# Redesigning a nanobody against an antibiotic biosynthesis monooxygenase

The target was an antibiotic biosynthesis monooxygenase from Actinomycetota.

Target sequence: MATSLYARIHARPGHEQAVANLLATLAPAVQSEPGNLAFEPWRETDSAGTFFVYEVYADDEAFAAHLAAPHCEEFNTALAEHVTGGKSELTTLDALLETA

Starting nanobody, numbered sequentially along the chain: QVQLQESGGGLVQAGGSLRLSCTASGRFSAFAQMGWFRQAPGKEREFVATVGISGTYTDYADSVKGRFTISRDNAKNTVYLQMNSLKPEDTAVYYCAAHRFYGILRDDDELYWGQGTQVTVSS

Predicted complex (target, then binder):
């Protein structure tokens, strides 16, 4: 059963480009994970410091592998210096529409 | 729903040891960091230790460094706290905590919590 989630990331003032660069580096690595089905980073149109990432993994095991991957660990360490509170928010999702 | 279940608390003499366990279950039970907080009577809950999902990142409160060791077994979705050289000041309810944030743990907001296990260290 697929694991779907989004992340919201709030860059510190003046750190917006640093967060964008970290996400740009991270995305190809995540998209190369065998279990990643989607990794889609976005920047909010009216808030240059607010980022949104939609993510889908094949199952909970694939999501665990993503969290444990060296590229994810590197991103976590680097991100902490550039975001409010030293973290981002991850919210899990359930599909709204059935597949027939 | 994610559930965290602690075990291993109890009464022990000063200088003794206990090992706490916390098992995560339910959907989305993989967590970037898992750890322990504790709360003594009349005090605020305080950070004790955390471990990252890879097992490489660990952090400890100064008051427990050198005495407590955190580890995890991802095959069992379980985190362990080995508590050695226990002191009466370690008496508290110990809470397992988990989070999925990108970044690193900074505070106790937006965490998943267990129900707690009592540790009592007699002098």
């Amino acid at each position: 059963m697929a694991t779907s989630l989004y992340a919201r990331i709030h860059a510190r003032p003046g750190h917006e480009q640093a967060v964008a660069n970290l996400l740009a580096t991270l995305a190809p690595a995540v998209q190369s994970e065998p279990g990643n089905l989607a990794f889609e980073p976005w920047r909010e149109t009216d808030s240059a410091g607010t980022f949104f990432v939609y993510e889908v993994y094949a199952d909970d095991e694939a999501f665990a592998a993503h969290l444990a991957a060296p590229h994810c660990e590197e991103f976590n360490t680097a991100l902490a210096e550039h975001v409010t509170g030293g973290k981002s928010e991850l919210t899990t999702l359930d599909a709204l529409l059935e597949t027939a | 729903q994610v559930q965290l279940q602690e075990s291993g608390g109890g009464l022990v003499q000063a200088g003794g040891s206990l090992r706490l366990s916390c098992t995560a279950s339910g959907r989305f039970s993989a967590f970037a960091q898992m750890g322990w907080f504790r709360q003594a009577p009349g005090k605020e809950r305080e950070f004790v230790a955390t471990v990252g999902i890879s097992g490489t990142y660990t952090d400890y409160a100064d008051s427990v460094k050198g005495r407590f060791t955190i580890s995890r077994d991802n095959a069992k979705n379980t985190v362990y706290l080995q508590m050695n050289s226990l002191k009466p000041e370690d008496t508290a309810v110990y809470y397992c905590a988990a989070h999925r944030f990108y970044g690193i743990l900074r505070d106790d907001d937006e965490l998943y919590w267990g129900q707690g296990t009592q540790v009592t260290v007699s002098s």

All structures and changes in binding described here were computed, and none was checked by experiment.

## Design 1: Y57R/F101S

The replacements Y57R/F101S were predicted to be advantageous, making this design the incumbent, or best so far. In the binder's CDR2 loop, Tyr57 had made no steady contact, whereas Arg57 formed a salt bridge with target Glu73 and a hydrogen bond to target Thr77. In CDR3, Ser101 still lay against target Lys87, but exchanged the phenylalanine's packing on target Ser88 for a hydrogen bond to its backbone.

Nearby, binder Tyr102 left target Ala7 and Glu55 for Leu67. Better polar pairing plausibly helped, though neither replacement was tested alone.

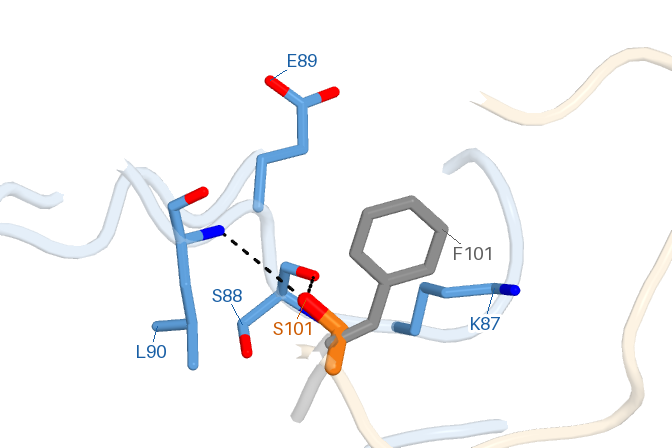
F101S near target Lys87, Ser88, Glu89 and Leu90, with the old side chain gray, the new one orange and target residues blue. Dashes in these pictures mark polar contacts in a single prediction; the text follows the consensus of the predictions, so the two can differ.

## Design 2: A32Q/Y102W

With A32Q/Y102W, predicted affinity fell sharply, and design 1 remained the incumbent. Binder Ala32, in CDR1, had only grazed target Leu67, while binder Tyr102 had packed against target Leu67 and Asn76 and hydrogen-bonded to the Leu67 backbone. Both replacements added bulk near the same helical patch, but the variant could not be placed reliably on the target, so the cause remained unclear.

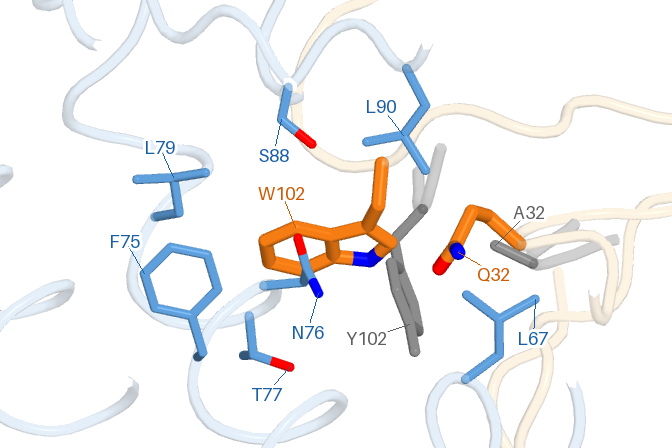
Y102W and A32Q overlaid on the earlier pose, near target Leu67, Phe75, Asn76 and Thr77.

## Design 3: F28N/A32Q/G52S/Y102W

The modelled interface improved with F28N/A32Q/G52S/Y102W, and all four replacements were carried forward. Binder Trp102 lay against target Glu73 and Asn76, giving up the tyrosine's hold on Leu67. Binder Asn28 kept a backbone hydrogen bond to target Asp60 and packing against target Thr92, but lost target Thr3. The binder's Gln32 only brushed target Leu67, its Ser52 made no steady contact, and its Ile53 gained packing against target Ala64.

Since design 2 also carried A32Q/Y102W, the difference lay in F28N, G52S or both. They may have let the loops accommodate the larger residues, a reminder that a replacement's value can depend on its neighbours.

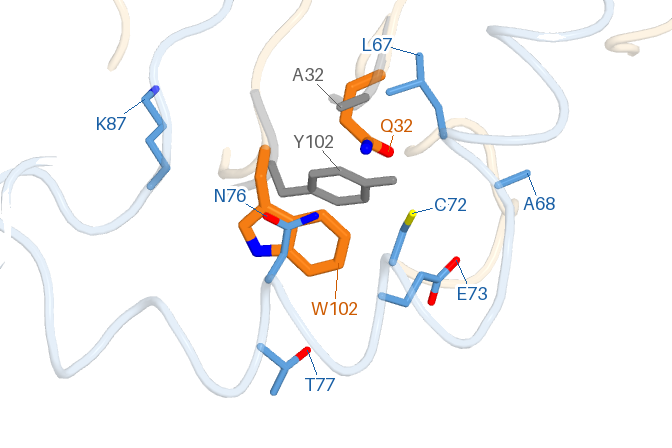
Y102W and A32Q with target Leu67, Ala68, Glu73, Asn76 and Thr77.

## Design 4: N28F/S29A/H99D/D108G

N28F/S29A/H99D/D108G was predicted to be tolerated, with no clear change, so design 3 stayed the incumbent. The binder's restored Phe28 packed against target Thr3, Ser4, Phe63 and Thr92 and kept the backbone bond to target Asp60. Binder position 29 still skimmed that aspartate, Asp99 lost the histidine's faint contact with target Lys87, and binder position 108 remained unengaged. The wider aromatic packing either added little or was offset by the other replacements.

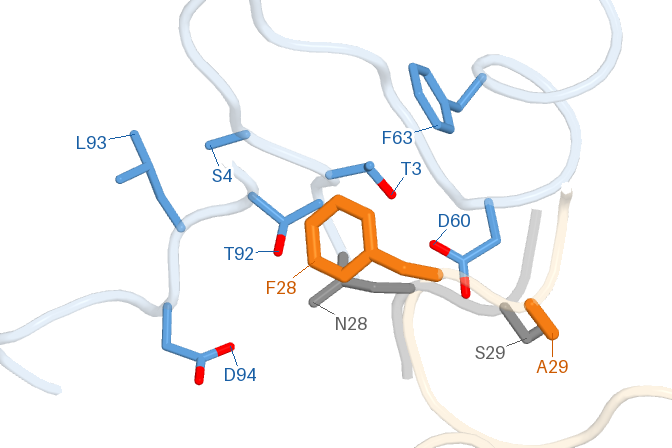
N28F and S29A with target Thr3, Ser4, Asp60, Phe63 and Thr92.

## Design 5: R27L/N28D/F31Y/S101G

R27L/N28D/F31Y/S101G was predicted to be severely damaging, and no dependable binding geometry emerged. In the incumbent, binder Arg27 had rested on target Met1 and formed a salt bridge with target Asp94, a bridge leucine could not make. Binder Asp28 may also have brought negative charge too near target Asp60, while Gly101 removed the side chain at a binder position beside target Lys87. Any of these could have contributed.

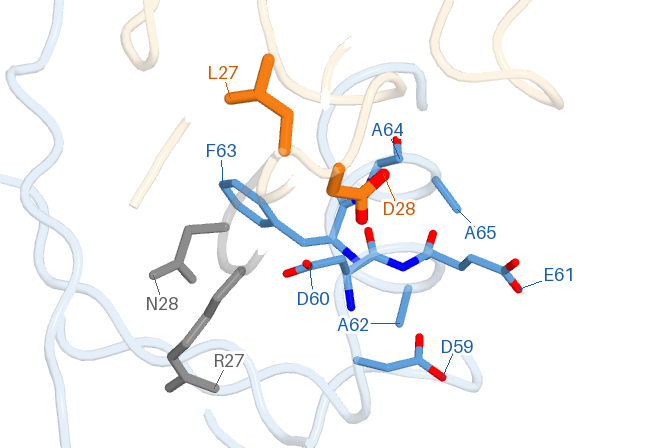
R27L and N28D overlaid on the earlier pose, near target Asp59, Asp60, Glu61 and Phe63.

## Design 6: G26A/T56I/R57L

The G26A/T56I/R57L variant was expected to be a much weaker binder. It had no trustworthy pose, leaving only the incumbent's contacts as clues. There, binder Thr56 had hydrogen-bonded to target Glu73, binder Gly26 had grazed target Asp60, and binder Arg57 had no longer held a steady contact. Putting hydrophobic side chains beside the target's glutamate may have been a poor chemical match.

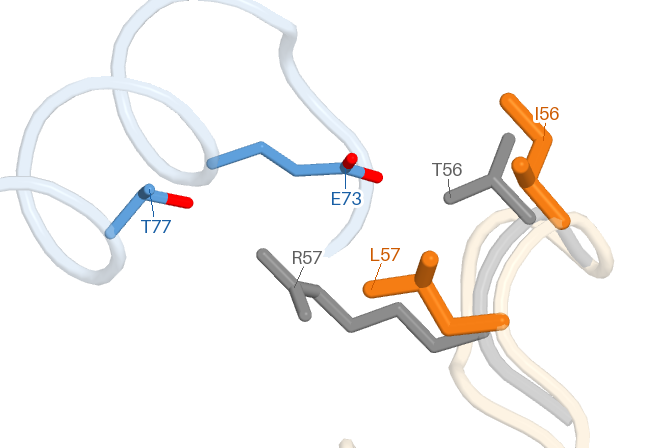
R57L and T56I overlaid on the earlier pose, near target Glu73 and Thr77.

## Design 7: S29Q/F31G/S101W

Predicted affinity dropped steeply with S29Q/F31G/S101W, and the complex could not be modelled with confidence. Binder Ser29 and Phe31 had made only glancing contact with target Asp60 and Leu67, respectively, while binder Ser101 had sat against target Lys87. Tryptophan may have been too large for that spot, or exchanging an aromatic ring for glycine may have loosened CDR1.

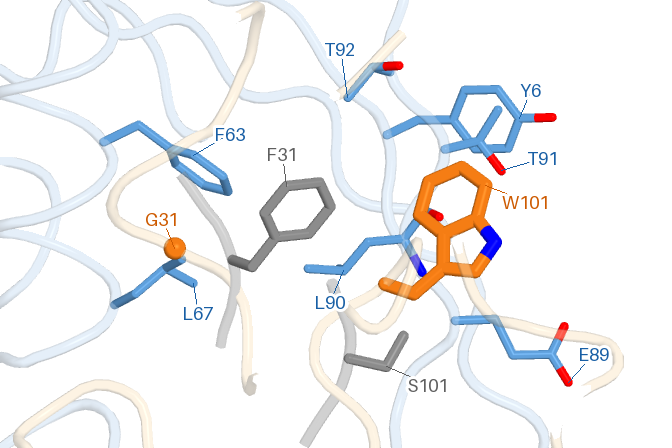
S101W and F31G overlaid on the earlier pose, near target Phe63, Leu67, Glu89 and Leu90.

## Design 8: Q33E/R100Y/D107P

Predicted affinity rose with Q33E/R100Y/D107P, and this design replaced design 3 as the incumbent. Binder Arg100 had packed only against target Thr92, whereas Tyr100 also reached target Phe63 and Leu90. An aromatic ring plausibly suited this largely hydrophobic patch between helix and strand better than a charged group did.

Binder positions 33 and 107 had no steady contacts before or after, though they could have affected loop shape. Elsewhere, binder Gln32 settled against target Leu67 and binder Trp102 gained a hydrogen bond to target Glu73. Binder Ser54 lost its bond to that glutamate, and binder Ser101 its packing against target Lys87.

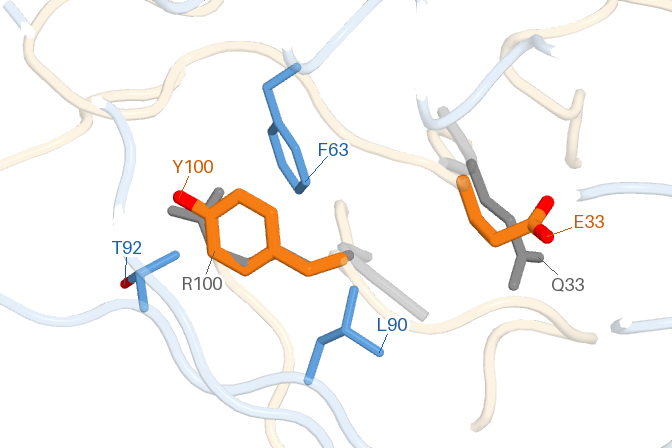
R100Y and Q33E with target Phe63, Leu90 and Thr92.

## Design 9: S29G/S54N/Y100W/S101Y

The modelled interface deteriorated badly with S29G/S54N/Y100W/S101Y, leaving no reliable placement. In the incumbent, binder Tyr100 had covered the hydrophobic patch while its neighbour Ser101 hydrogen-bonded to the backbone of target Ser88 and Leu90. Enlarging both residues may have pushed CDR3 away from that strand, although the binder's changes at positions 29 and 54 could also have mattered.

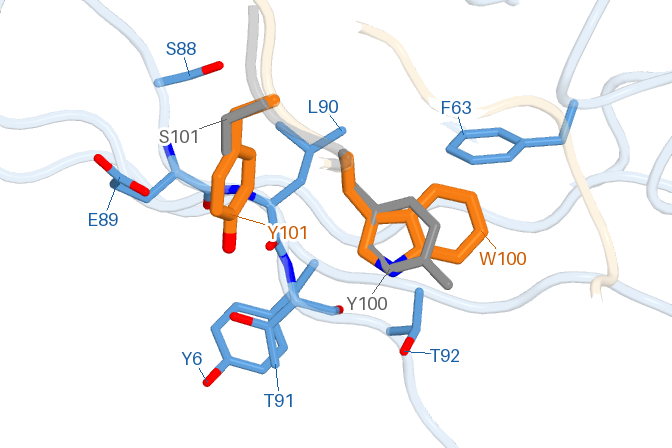
S101Y and Y100W overlaid on the earlier pose, near target Phe63, Ser88, Leu90 and Thr92.

## Design 10: R27H/Q32I/Y100H

R27H/Q32I/Y100H was expected to give a far weaker binder, and its pose was too uncertain to interpret. Histidine, shorter than arginine and mostly uncharged, was unlikely to preserve the salt bridge from binder position 27 to target Asp94. At binder position 100, it offered target Phe63 and Leu90 a smaller, more polar ring. The effect of replacing binder Gln32, beside target Leu67, could not be separated from these.

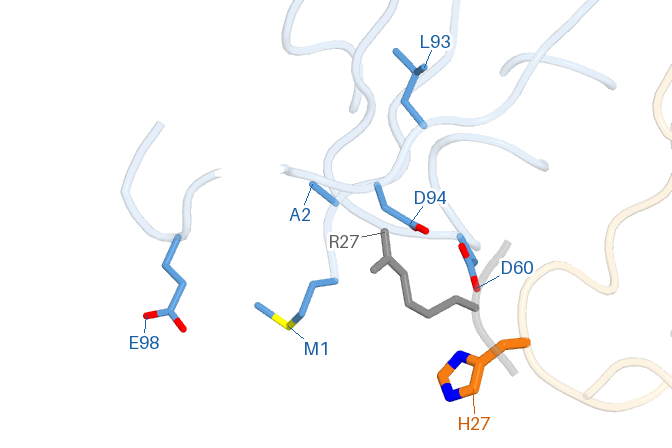
R27H with target Met1, Ala2, Asp60 and Asp94.

## Design 11: N28Q/Y100V

A large fall in predicted affinity followed N28Q/Y100V, with no convincing bound arrangement. A short, branched valine at binder position 100 probably could not span target Phe63, Leu90 and Thr92 as tyrosine had. Glutamine also lengthened binder residue 28, near target Asp60 and Thr92. The larger phenylalanine had been tolerated there in design 4, which made valine the likelier culprit without isolating it.

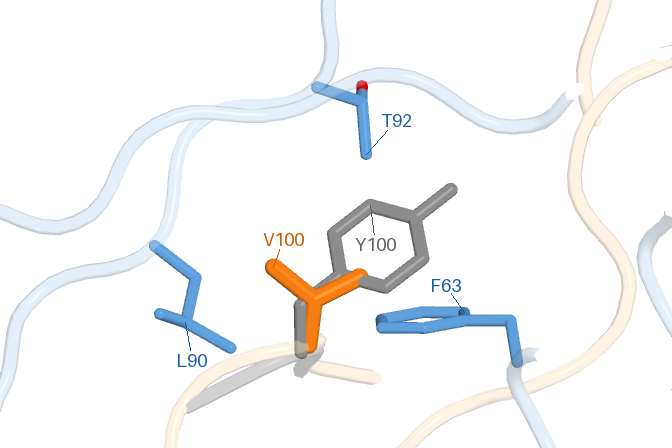
Y100V with target Phe63, Leu90 and Thr92.

## Design 12: N28Y/S54E/R57D

N28Y/S54E/R57D was predicted to be highly damaging. The binder lost its Arg57 salt bridge to target Glu73 and placed both Asp57 and Glu54 close to that same negative charge. The hydrogen bonds from binder Trp102 to target Glu73 and from the binder's Ser29 backbone to target Asp60 also disappeared.

Binder Tyr28 added packing against target Thr3 and hydrogen bonds to the backbone of target Ser4 and Leu93. Repulsion at CDR2 apparently outweighed whatever those contacts offered.

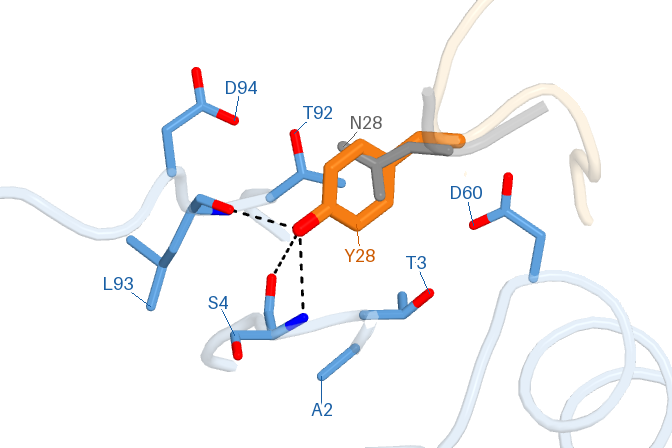
N28Y with target Thr3, Ser4, Asp60, Thr92 and Leu93.

## Design 13: Y100I/W102F/D109E

With Y100I/W102F/D109E, the nanobody was expected to be a weaker binder. Its Ile100 kept contact with target Phe63 and Leu90 but missed Thr92. Its Phe102 retained target Asn76 but lost Thr77 and, lacking tryptophan's ring NH, the hydrogen bond to target Glu73. Binder Glu109 preserved the salt bridge that Asp109 had made with target Lys87.

Binder Ser54 and Thr56 picked up bonds to target Glu73, while binder Ser29, Gln32 and Ser101 each lost an interaction. The smaller CDR3 side chains seemed to fit less completely.

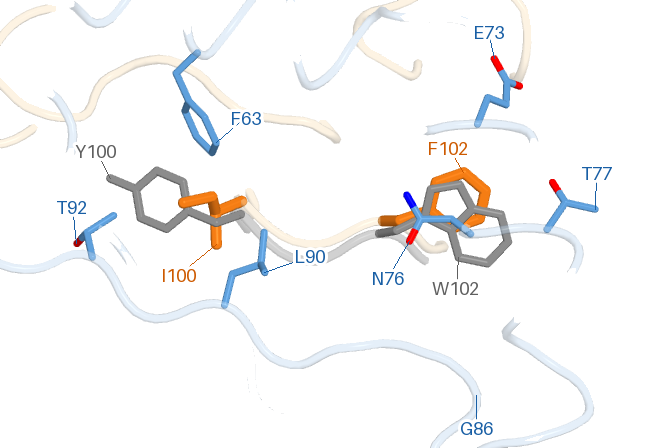
W102F and Y100I with target Phe63, Glu73, Asn76, Thr77, Leu90 and Thr92.

## Design 14: R27W/T56P/W102L/Y112N

R27W/T56P/W102L/Y112N sent predicted affinity far below the incumbent's, and no credible pose was found. The replacements removed the binder groups behind the Arg27 salt bridge to target Asp94 and the Trp102 hydrogen bond to target Glu73, both plausible causes. Binder Thr56 and Tyr112 had been marginal at the interface, though a proline might also have distorted CDR2.

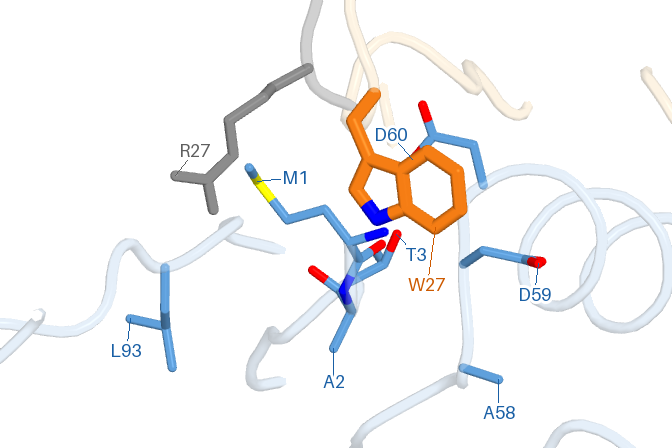
R27W overlaid on the earlier pose, near target Met1, Ala2, Thr3 and Asp60.

## Design 15: Y100M/W102F

The modelled interface deteriorated with Y100M/W102F. Binder Met100 reached the same target residues as tyrosine had, and binder Phe102 lay against target Glu73, Asn76 and Thr77, but without the hydrogen bond to Glu73. As in design 13, binder Ser54 and Thr56 bonded to that glutamate instead, while binder Ser29, Gln32 and Ser101 lost interactions. Covering the same surface was apparently not enough, although neither design isolated W102F.

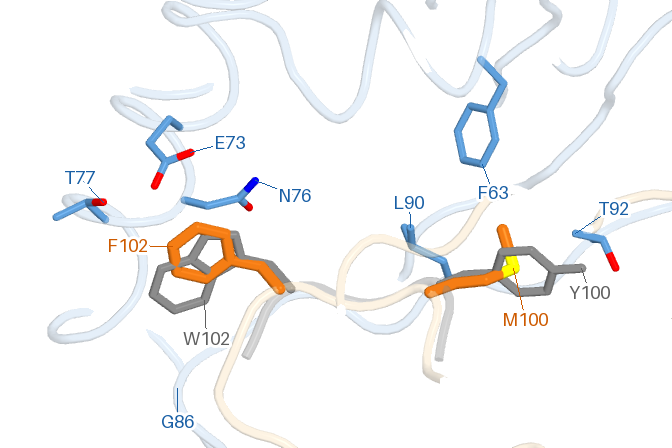
W102F and Y100M with target Phe63, Glu73, Asn76, Thr77, Leu90 and Thr92.

## Design 16: R27N/I53L/G103L/D109L

R27N/I53L/G103L/D109L was predicted to be very damaging, leaving the binding mode unresolved. It removed the charges that had paired binder Arg27 with target Asp94 and binder Asp109 with target Lys87. It also reshaped binder Ile53, which had rested on target Ala64, Leu67 and Ala68, and added bulk at binder Gly103. Lost salt bridges and poorer fit were both possible explanations.

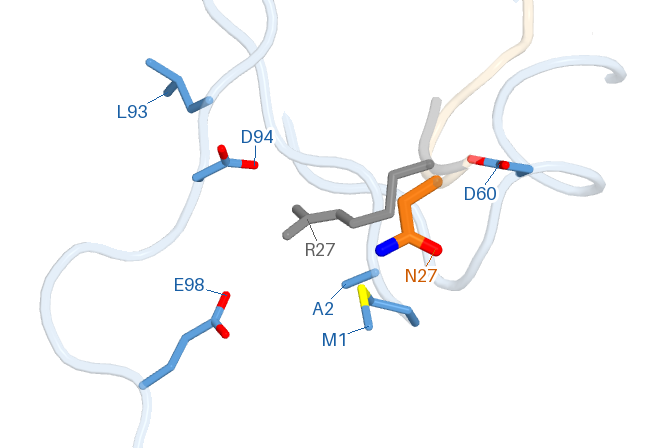
R27N overlaid on the earlier pose, near target Met1, Ala2, Asp60 and Asp94.

## Design 17: S29G/S54E

Predicted affinity fell with S29G/S54E, so the incumbent stood. Binder Gly29 lost the backbone hydrogen bond to target Asp60, perhaps through greater flexibility. Binder Glu54 packed against target Ala68, which serine had only brushed, but brought its negative charge close to target Glu73. As in design 12, repulsion there may have cost more than the packing gained.

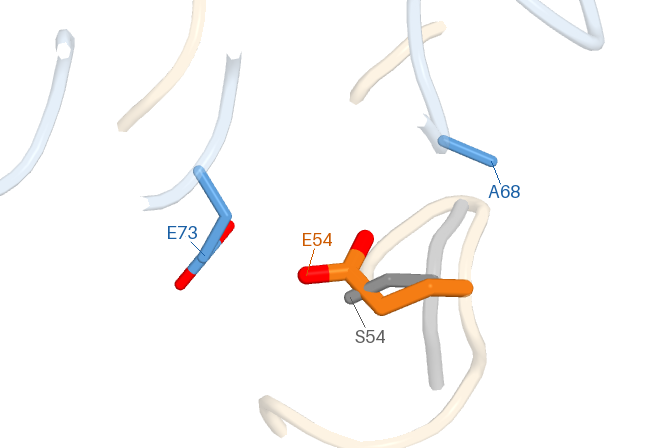
S54E with target Ala68 and Glu73.

## What this target wanted from a binder

Design 8 was the best overall, combining Y57R/F101S, F28N/A32Q/G52S/Y102W and Q33E/R100Y/D107P. It was expected to be a much stronger binder than the starting nanobody, and its interface was modelled with moderate confidence.

Final sequence: QVQLQESGGGLVQAGGSLRLSCTASGRNSAFQEMGWFRQAPGKEREFVATVSISGTRTDYADSVKGRFTISRDNAKNTVYLQMNSLKPEDTAVYYCAAHYSWGILRPDDELYWGQGTQVTVSS

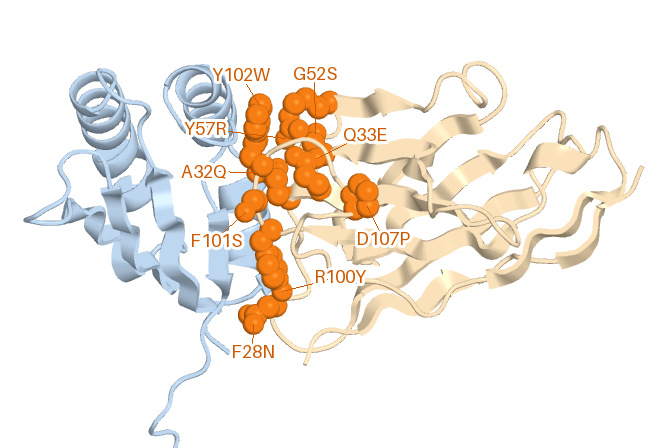
The whole final complex, with the target pale blue, the binder pale orange and side chains that differ from the start as orange spheres.

In the binder's CDR3, the predictions favored a small polar residue between two aromatics: Tyr100 across target Phe63, Leu90 and Thr92; Ser101 bonded to the backbone of target Ser88 and Leu90; and Trp102 against target Asn76 and Thr77, hydrogen-bonding to Glu73. Binder Ala30, Gln32 and Ile53 covered the target's helical surface from Ala64 to Ala68, while the backbone of binder Asn28 and Ser29 engaged target Asp60.

Around this core, they favored complementary charges, with binder Arg27, Arg57 and Asp109 facing target Asp94, Glu73 and Lys87, respectively.

Because replacements always came in groups, the rules for single positions remained inferences. Within that limit, the predictions argued against acidic residues near target Glu73, against giving up binder Arg27, Tyr100 or Trp102, and against a bulky side chain at binder position 101.